The target is a nucleotidyltransferase family protein from Gammaproteobacteria.

Target sequence: MLLNNNDKQTILDILDNDIKNNVELWAFGSRVNNRAHSGSDLDLVIKTKDDKPLDFKEFVDFKESLRESNIPFLVDVMDWNRIPESFKDNIKQQYEVLK

Starting nanobody, numbered sequentially along the chain: QVQLQESGGGLVQAGGSLRLSCAASERTFDLFTIGWFRQGPGKEREFAAAINVRNGNTYYADSVKGRFTISRDNDKNTVYLQMNSLKPDDTAVYYCAASDTGLPEFFSSPEMYYYWGQGTQVTVSS

Folding the sequences together gives this model.
């Protein structure tokens, strides 16, 4: 996966600060399937362990904190419990667990 | 929740123009992809246009290319759909919708749009 350790740690620190629910964080898309370059978007999905959607304010705050960070590319974040099943099937074909 | 408010619909003669607006209540508007979908009488809901608000990339259905232009005004948290050269077949309820993702392979899939407005009627008379 094309993601340096400093950017990964920044993402994990923001996640811990902004999201109170117990979650997994998965990466997918071009940075996971060898089609990325250094400027490619990073595609993330948050999976709550209780299978309930994230609190909307926490989710938006997390997106905003990532935008305000020093990460030099766009980070696209989705809530696993708000995407259709067919898209979940696509993600499951190739992903990496960040947390 | 993201709240979306459409406006600008109405009655127009064929060949005319309308500008639809989609105003978002959320200050993080530029974190979303905004799409326009339409549903004509007796037809299924279909994709018209989308804009990834973060990067400005736009996408159009073949049926509207060259006639419709989607744009954004980030200062006003608003996306516009300029509709020119309108035809009777463009008669529909137009919905704006927001998606959490900018993935280009899914911009035309209504199931990827999580937040929906109530719709605005556009009627194009001959």
């Amino acid at each position: 996966m094309l993601l340096n350790n400093n950017d990964k740690q920044t993402i994990l620190d923001i996640l811990d600060n902004d999201i109170k629910n117990n979650v997994e964080l998965w990466a997918f898309g071009s940075r996971v399937n060898n089609r990325a370059h250094s400027g490619s978007d990073l595609d993330l999905v948050i999976k709550t362990k209780d299978d309930k959607p994230l609190d909307f304010k926490e989710f938006v705050d997390f997106k905003e904190s990532l935008r305000e960070s020093n990460i030099p590319f766009l980070v696209d974040v989705m809530d696993w419990n708000r995407i259709p099943e067919s898209f979940k099937d696509n993600i499951k074909q190739q992903y990496e667990v960040l947390k | 929740q993201v709240q979306l408010q459409e406006s600008g619909g109405g009655l127009v003669q064929a060949g005319g123009s309308l500008r639809l607006s989609c105003a978002a209540s959320e200050r993080t508007f530029d974190l979303f992809t905004i799409g326009w979908f339409r549903q004509g009488p007796g037809k299924e809901r279909e994709f018209a246009a989308a804009i990834n608000v973060r990067n400005g990339n736009t996408y159009y259905a073949d049926s509207v290319k060259g006639r419709f232009t989607i744009s954004r005004d980030n200062d006003k948290n608003t996306v516009y759909l300029q509709m020119n050269s309108l035809k009777p077949d463009d008669t529909a309820v137009y919905y704006c919708a927001a998606s959490d993702t900018g993935l280009p392979e899914f911009f035309s899939s209504p199931e990827m749009y999580y937040y929906w407005g109530q719709g605005t009627q556009v009627t194009v008379s001959s």

Every structure and every effect on binding described here is computed, not measured.

The first mutant carries D30->I in CDR1, and its predicted affinity is higher than that of the starting nanobody. D30 forms a salt bridge with target R67, whereas isoleucine packs against the same residue. Arginine has a long aliphatic stem beneath its charge, and covering it may be worth more than an ion pair that competes with water. I30 becomes part of the parent sequence, the best design so far, from which each new mutant is made.

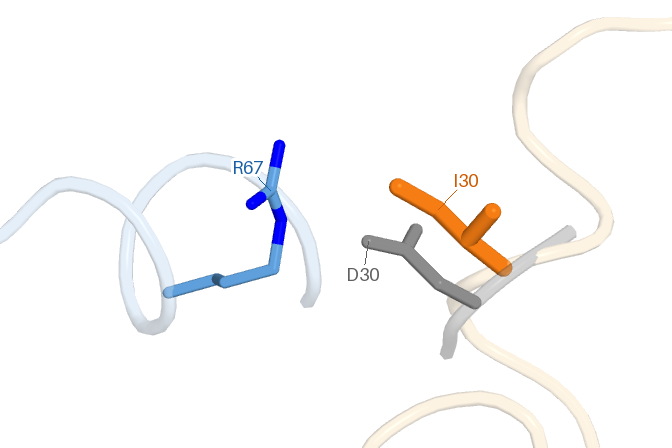
D30->I beside target R67, with the old side chain in gray, the new one in orange and the target in blue. The close-ups each come from a single predicted structure, whose polar contacts are dashed; only those that persist from model to model count as bonds in the text.

Y114->W, in CDR3, gives weaker predicted binding. Tyrosine lies against target R82 and hydrogen bonds to its backbone, while tryptophan keeps only the packing. The nanobody also shifts, and although some new contacts form, its L31 leaves target K63 and E64 and its F32 leaves target F56. The larger ring seems to fit only at a cost to CDR1, so Y114 stays.

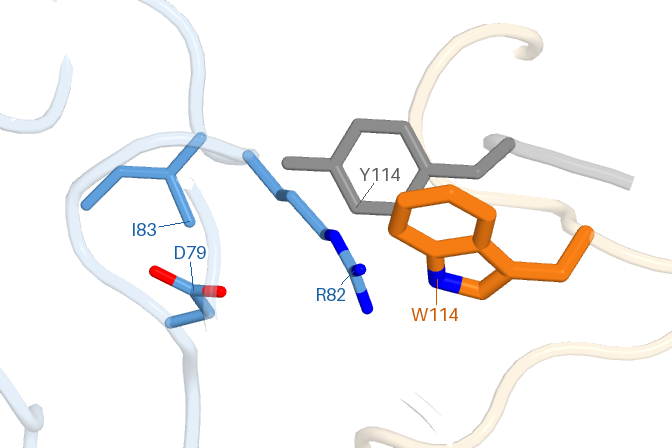
Y114->W with target D79, R82 and I83.

Next is E111->V, also in CDR3, which scores below the parent sequence. The glutamate only grazes target P84, yet with valine the nanobody can no longer be placed reliably on the target. So light a contact does not explain the result. E111 is retained.

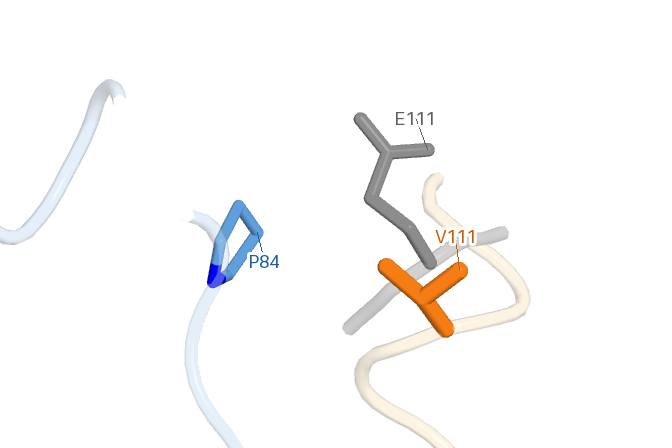
E111->V next to target P84.

For L103->V in CDR3, the predicted effect is negative. Leucine reaches a hydrophobic patch made of target F28, M78 and F87. Valine, one carbon shorter, merely brushes target D76 and F87, and binder F32 loses its contact with target F56. The patch appears to need the reach of leucine, which is kept.

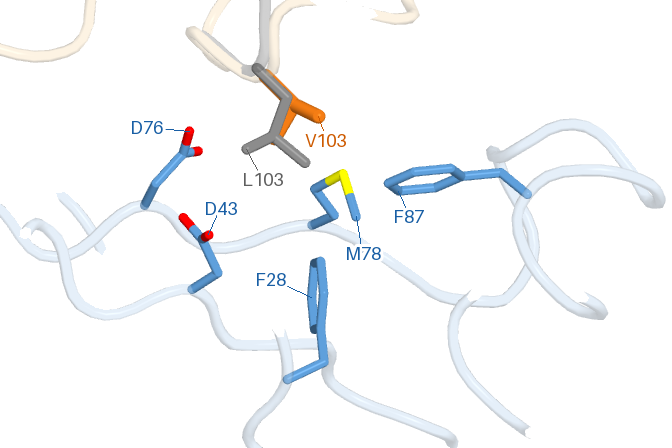
L103->V among target F28, D43, D76, M78 and F87.

The triple mutant L31->G/F32->R/Y114->S is a predicted loss. Glycine gives up the packing of L31 against target K63 and E64. F32 rests on target F56 and V60, but arginine instead forms a salt bridge with target D76, and binder R54 loses its own bridge to that residue. Serine preserves the hydrogen bond to the backbone of target R82 without the ring's packing, and the whole pose moves. Lost nonpolar contact is a plausible cause, though no single substitution can be blamed, and none is carried forward.

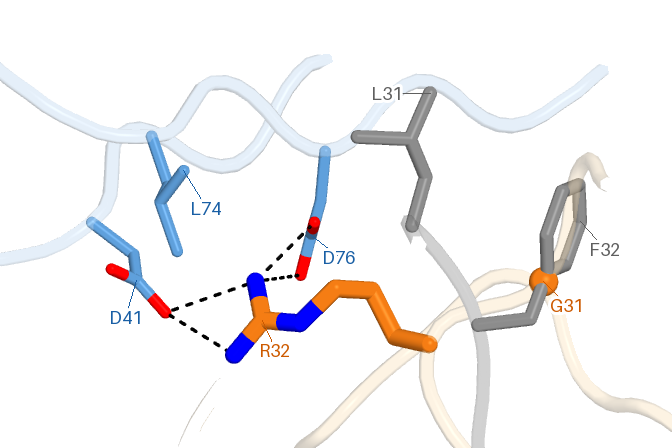
F32->R and L31->G near target D41, L74 and D76, with the old binder laid onto the new pose.

With F106->L in CDR3, predicted affinity is lower. Both side chains contact target F87, but the mutant loses the salt bridge between binder R54 and target D76. An aromatic ring may suit F87 better than leucine does, or may help seat the surrounding loops. The parent sequence keeps F106.

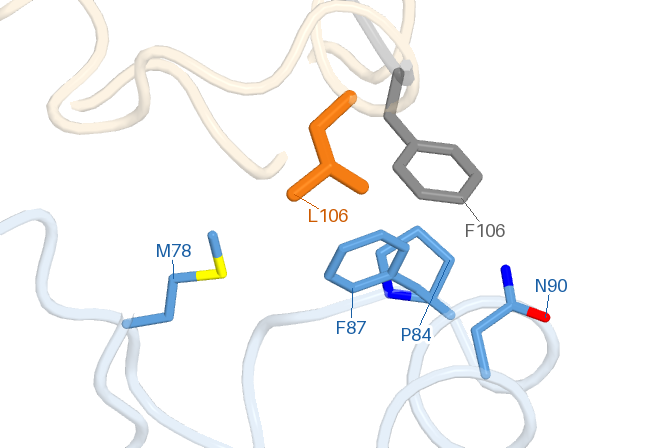
F106->L with target M78, P84, F87 and N90.

L31->K/F106->L/Y115->R makes predicted binding far weaker. In the parent sequence, L31 touches target K63 and E64, F106 touches target F87, and Y115 touches target F56. The mutant has no dependable pose from which to read new contacts. F106->L is already unfavorable alone, and putting positive charges at two more packing positions, one beside target K63, probably adds to the damage. All three substitutions are dropped.

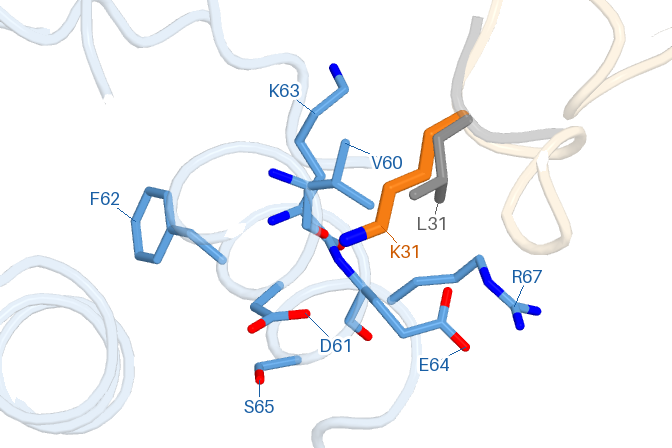
L31->K laid onto the earlier design's pose, near target V60, K63, E64 and R67.

The pair T28->I/D100->E scores below the parent sequence. Before the change, binder T28 lies against target V60, while D100 packs against target F59 and hydrogen bonds through its backbone to target K63. Afterward the binding mode is uncertain, so the contacts cannot tell us whether one substitution or the combination is responsible. The parent sequence is unchanged.

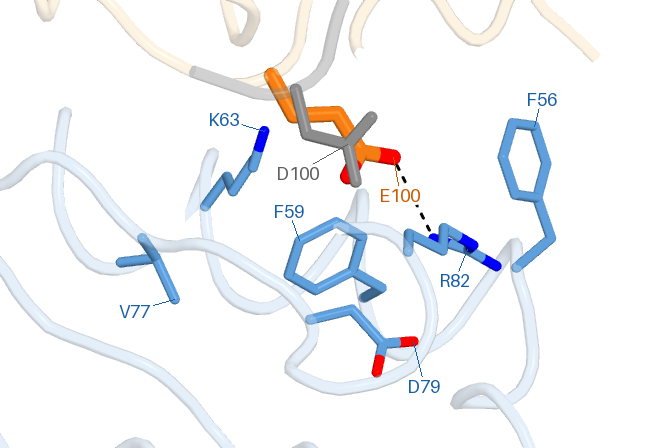
D100->E with target F56, F59, K63, V77, D79 and R82.

R54->Q/D100->E/F106->Y brings a predicted gain. E100 keeps the aspartate's contacts with target F59 and K63. It also packs against target M78 and R82, hydrogen bonds to the backbone of target D79 and forms a salt bridge with R82. In CDR2, Q54 gives up the salt bridge to target D76 and only skims target L74, but it removes a positive charge from beside target K63. Y106 keeps an aromatic ring on target F87. Elsewhere, binder L31 picks up target V60 and binder L103 loses target M78. The glutamate's longer reach is an attractive explanation, but this mutant alone cannot divide the credit. All three substitutions enter the parent sequence.

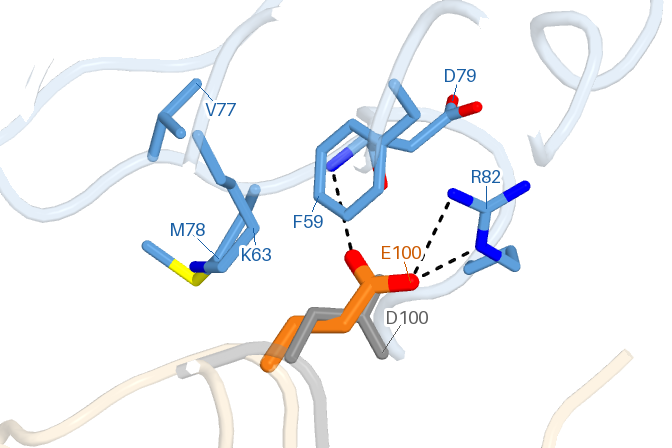
D100->E with target F59, K63, V77, M78, D79 and R82.

F32->L/E111->D produces a large predicted loss. In the parent sequence, F32 sits on target F56 and V60, and E111 lies against target P84. The mutant has no trustworthy placement. Both substitutions look conservative, but one removes an aromatic ring and the other shortens a side chain, so size and shape may matter at either site. Neither is kept.

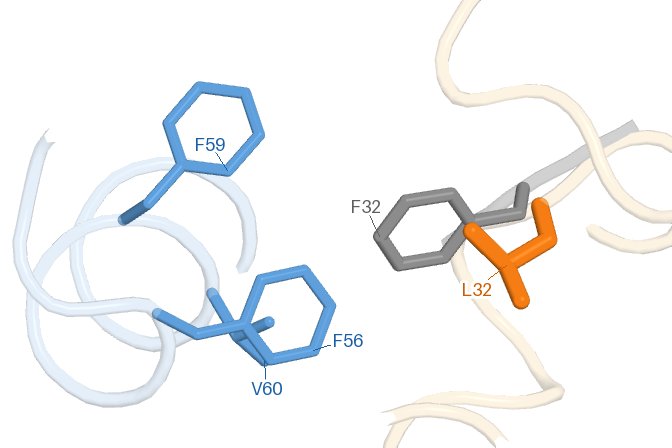
F32->L beside target F56, F59 and V60.

The reversion E100->D lowers predicted affinity. Aspartate still touches target F59 and M78 and keeps the backbone hydrogen bond to target K63, but it reaches neither the backbone of target D79 nor target R82. This isolates position 100: the charge is the same, so the extra methylene appears to be what delivers the carboxylate to its partners in this background. E100 remains.

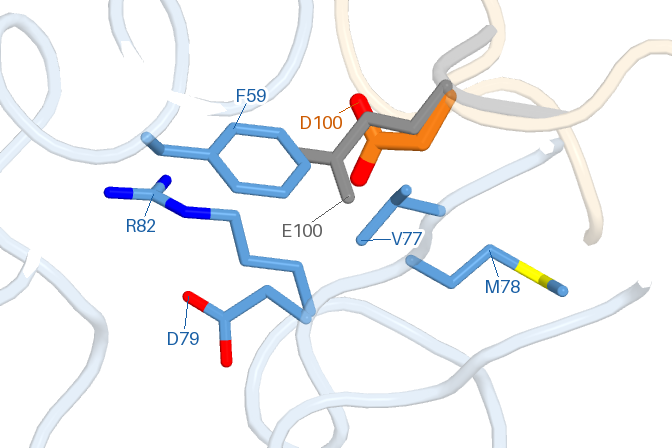
E100->D with target F59, V77, M78, D79 and R82.

Predicted binding is stronger for F29->L/V53->G, which changes CDR1 and CDR2. Neither position has a lasting contact with the target before or after. Nearby, binder I30 packs against target R67 once more, and binder L31 lets go of target V60. The effect may come through loop shape, since direct contacts do not account for it. Both substitutions are carried forward.

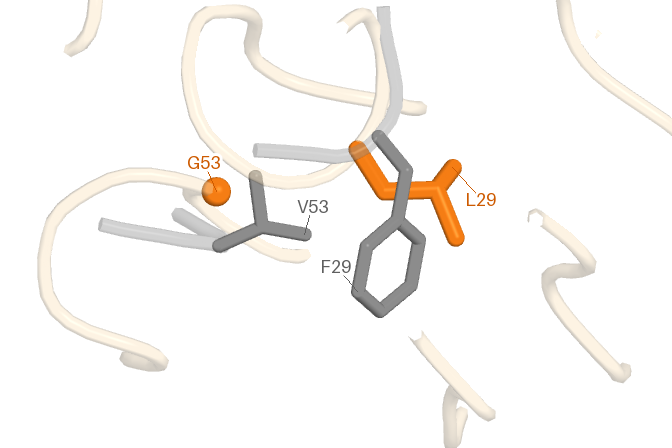
F29->L and V53->G, with no target residue close enough to draw.

T28->I now appears alone, and the predicted effect is positive. In the current parent sequence the threonine has no consistent partner, whereas isoleucine reaches target F56. Binder L31 also gains target R67, and binder F32 gains target K63. A nonpolar side chain against that ring plausibly helps settle CDR1 along the target helix. Notice that I28 with E100 was unfavorable earlier, before positions 29, 53, 54 and 106 changed, which suggests that the pair's value depends on the rest of the sequence. I28 joins the parent sequence.

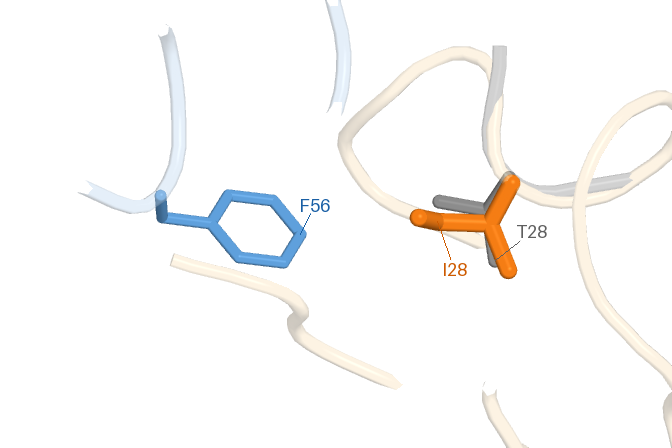
T28->I beside target F56.

I34->M, in CDR1, leaves predicted affinity about the same. Neither side chain engages the target, and exchanging one hydrophobic residue for another seems to be tolerated here. The parent sequence keeps I34.

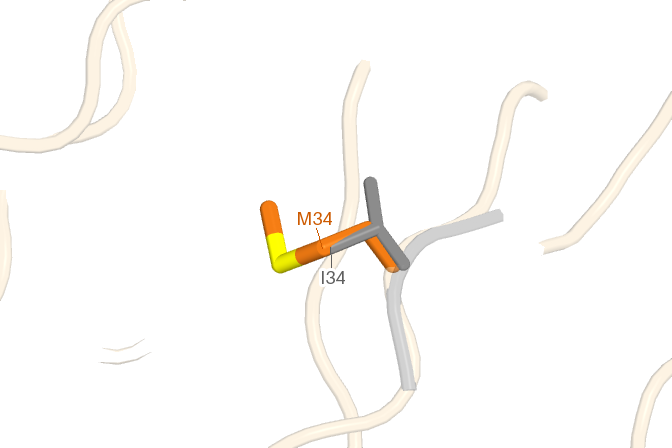
I34->M, with no target residue near enough to show.

P110->A scores about level with the parent sequence. Although the position lies in CDR3, neither proline nor alanine makes a persistent target contact, and the rigidity of proline does not appear essential. With no gain to carry forward, P110 stays.

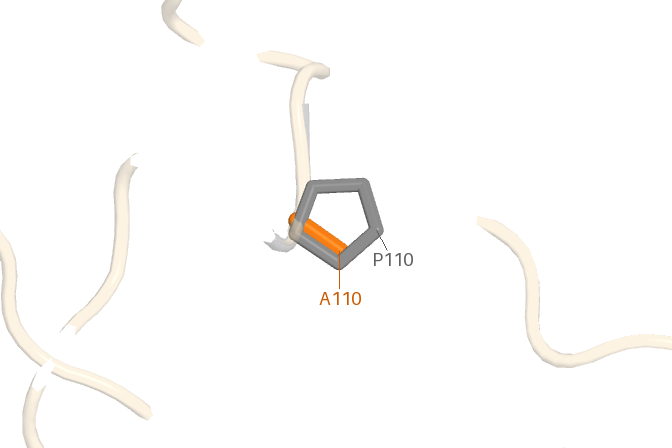
P110->A, with no target residue within drawing range.

For I34->M/P104->R/F107->V, the predicted effect is roughly neutral. None of these positions holds a contact with the target in either form. The salt bridge between binder R27 and target E64 disappears, which suggests that it contributes little or that something offsets its loss. The substitutions are not adopted.

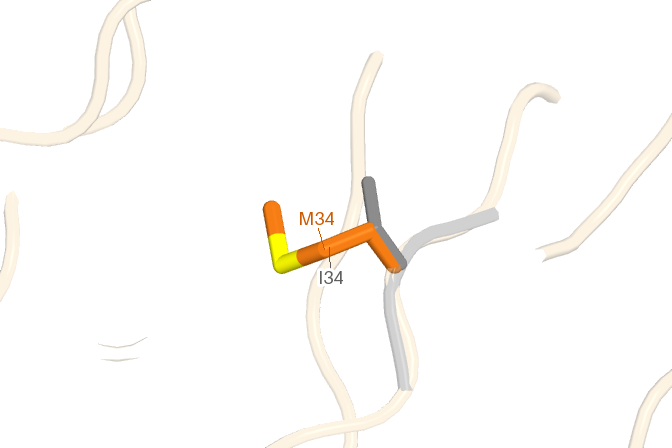
I34->M in the triple mutant, with no target residue close enough to draw.

F107->V on its own makes no appreciable difference to predicted binding. Neither residue is in steady contact with the target, unlike the neighboring binder Y106, which may be why this ring is dispensable. The parent sequence retains F107.

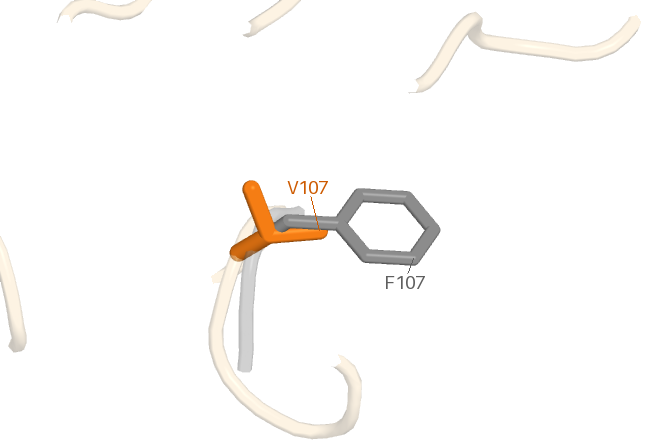
F107->V, with no target residue near enough to show.

The best design overall carries T28->I/F29->L/D30->I/V53->G/R54->Q/D100->E/F106->Y. Its predicted affinity is far higher than that of the starting nanobody, and its interface is modelled with confidence.

Final sequence: QVQLQESGGGLVQAGGSLRLSCAASERILILFTIGWFRQGPGKEREFAAAINGQNGNTYYADSVKGRFTISRDNDKNTVYLQMNSLKPDDTAVYYCAASETGLPEYFSSPEMYYYWGQGTQVTVSS

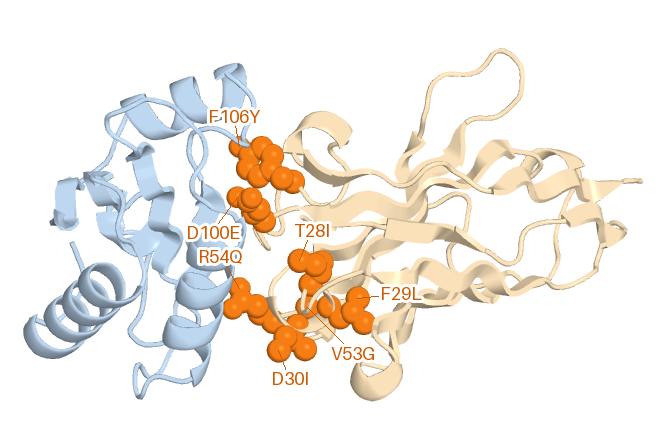
The whole final complex, with the target in pale blue, the binder in pale orange and the side chains that differ from the start as orange spheres.

Along the target helix from F56 to R67, the predictions favor nonpolar side chains from CDR1. Binder I28 meets target F56, I30 meets target R67, L31 covers target K63, E64 and R67, and F32 spans target F56, F59, V60 and K63. Binder V2 and Y115 add further packing around target F56. The isoleucines at 28 and 30 each have the support of a single substitution.

Around the target strand from D76 to D79 and the nearby R82, they favor well-placed polar groups from CDR3. Glutamate is preferred to aspartate at binder position 100, where it reaches target D79 and R82. Binder T101 and G102 hydrogen bond to target D76, and Y114 and Y115 engage target R82. At the hydrophobic patch around target F87, the preference is for leucine at 103 and an aromatic ring at 106, where the final tyrosine also hydrogen bonds to target N90. Binder E111 and M112 cover the adjacent target P84.

The predictions argue against shortening binder residues 100 or 103, replacing the ring at 106 with leucine, enlarging Y114 to tryptophan or putting valine at 111. Mutants that place positive charges at 31, 32 or 115 also fare poorly, though that evidence comes only from combined substitutions, and the changes tried at 34, 104, 107 and 110 offer little. Above all, the predictions favor a binder that covers the target helix and the F87 patch with hydrophobic and aromatic side chains and brings a long acidic side chain to target R82.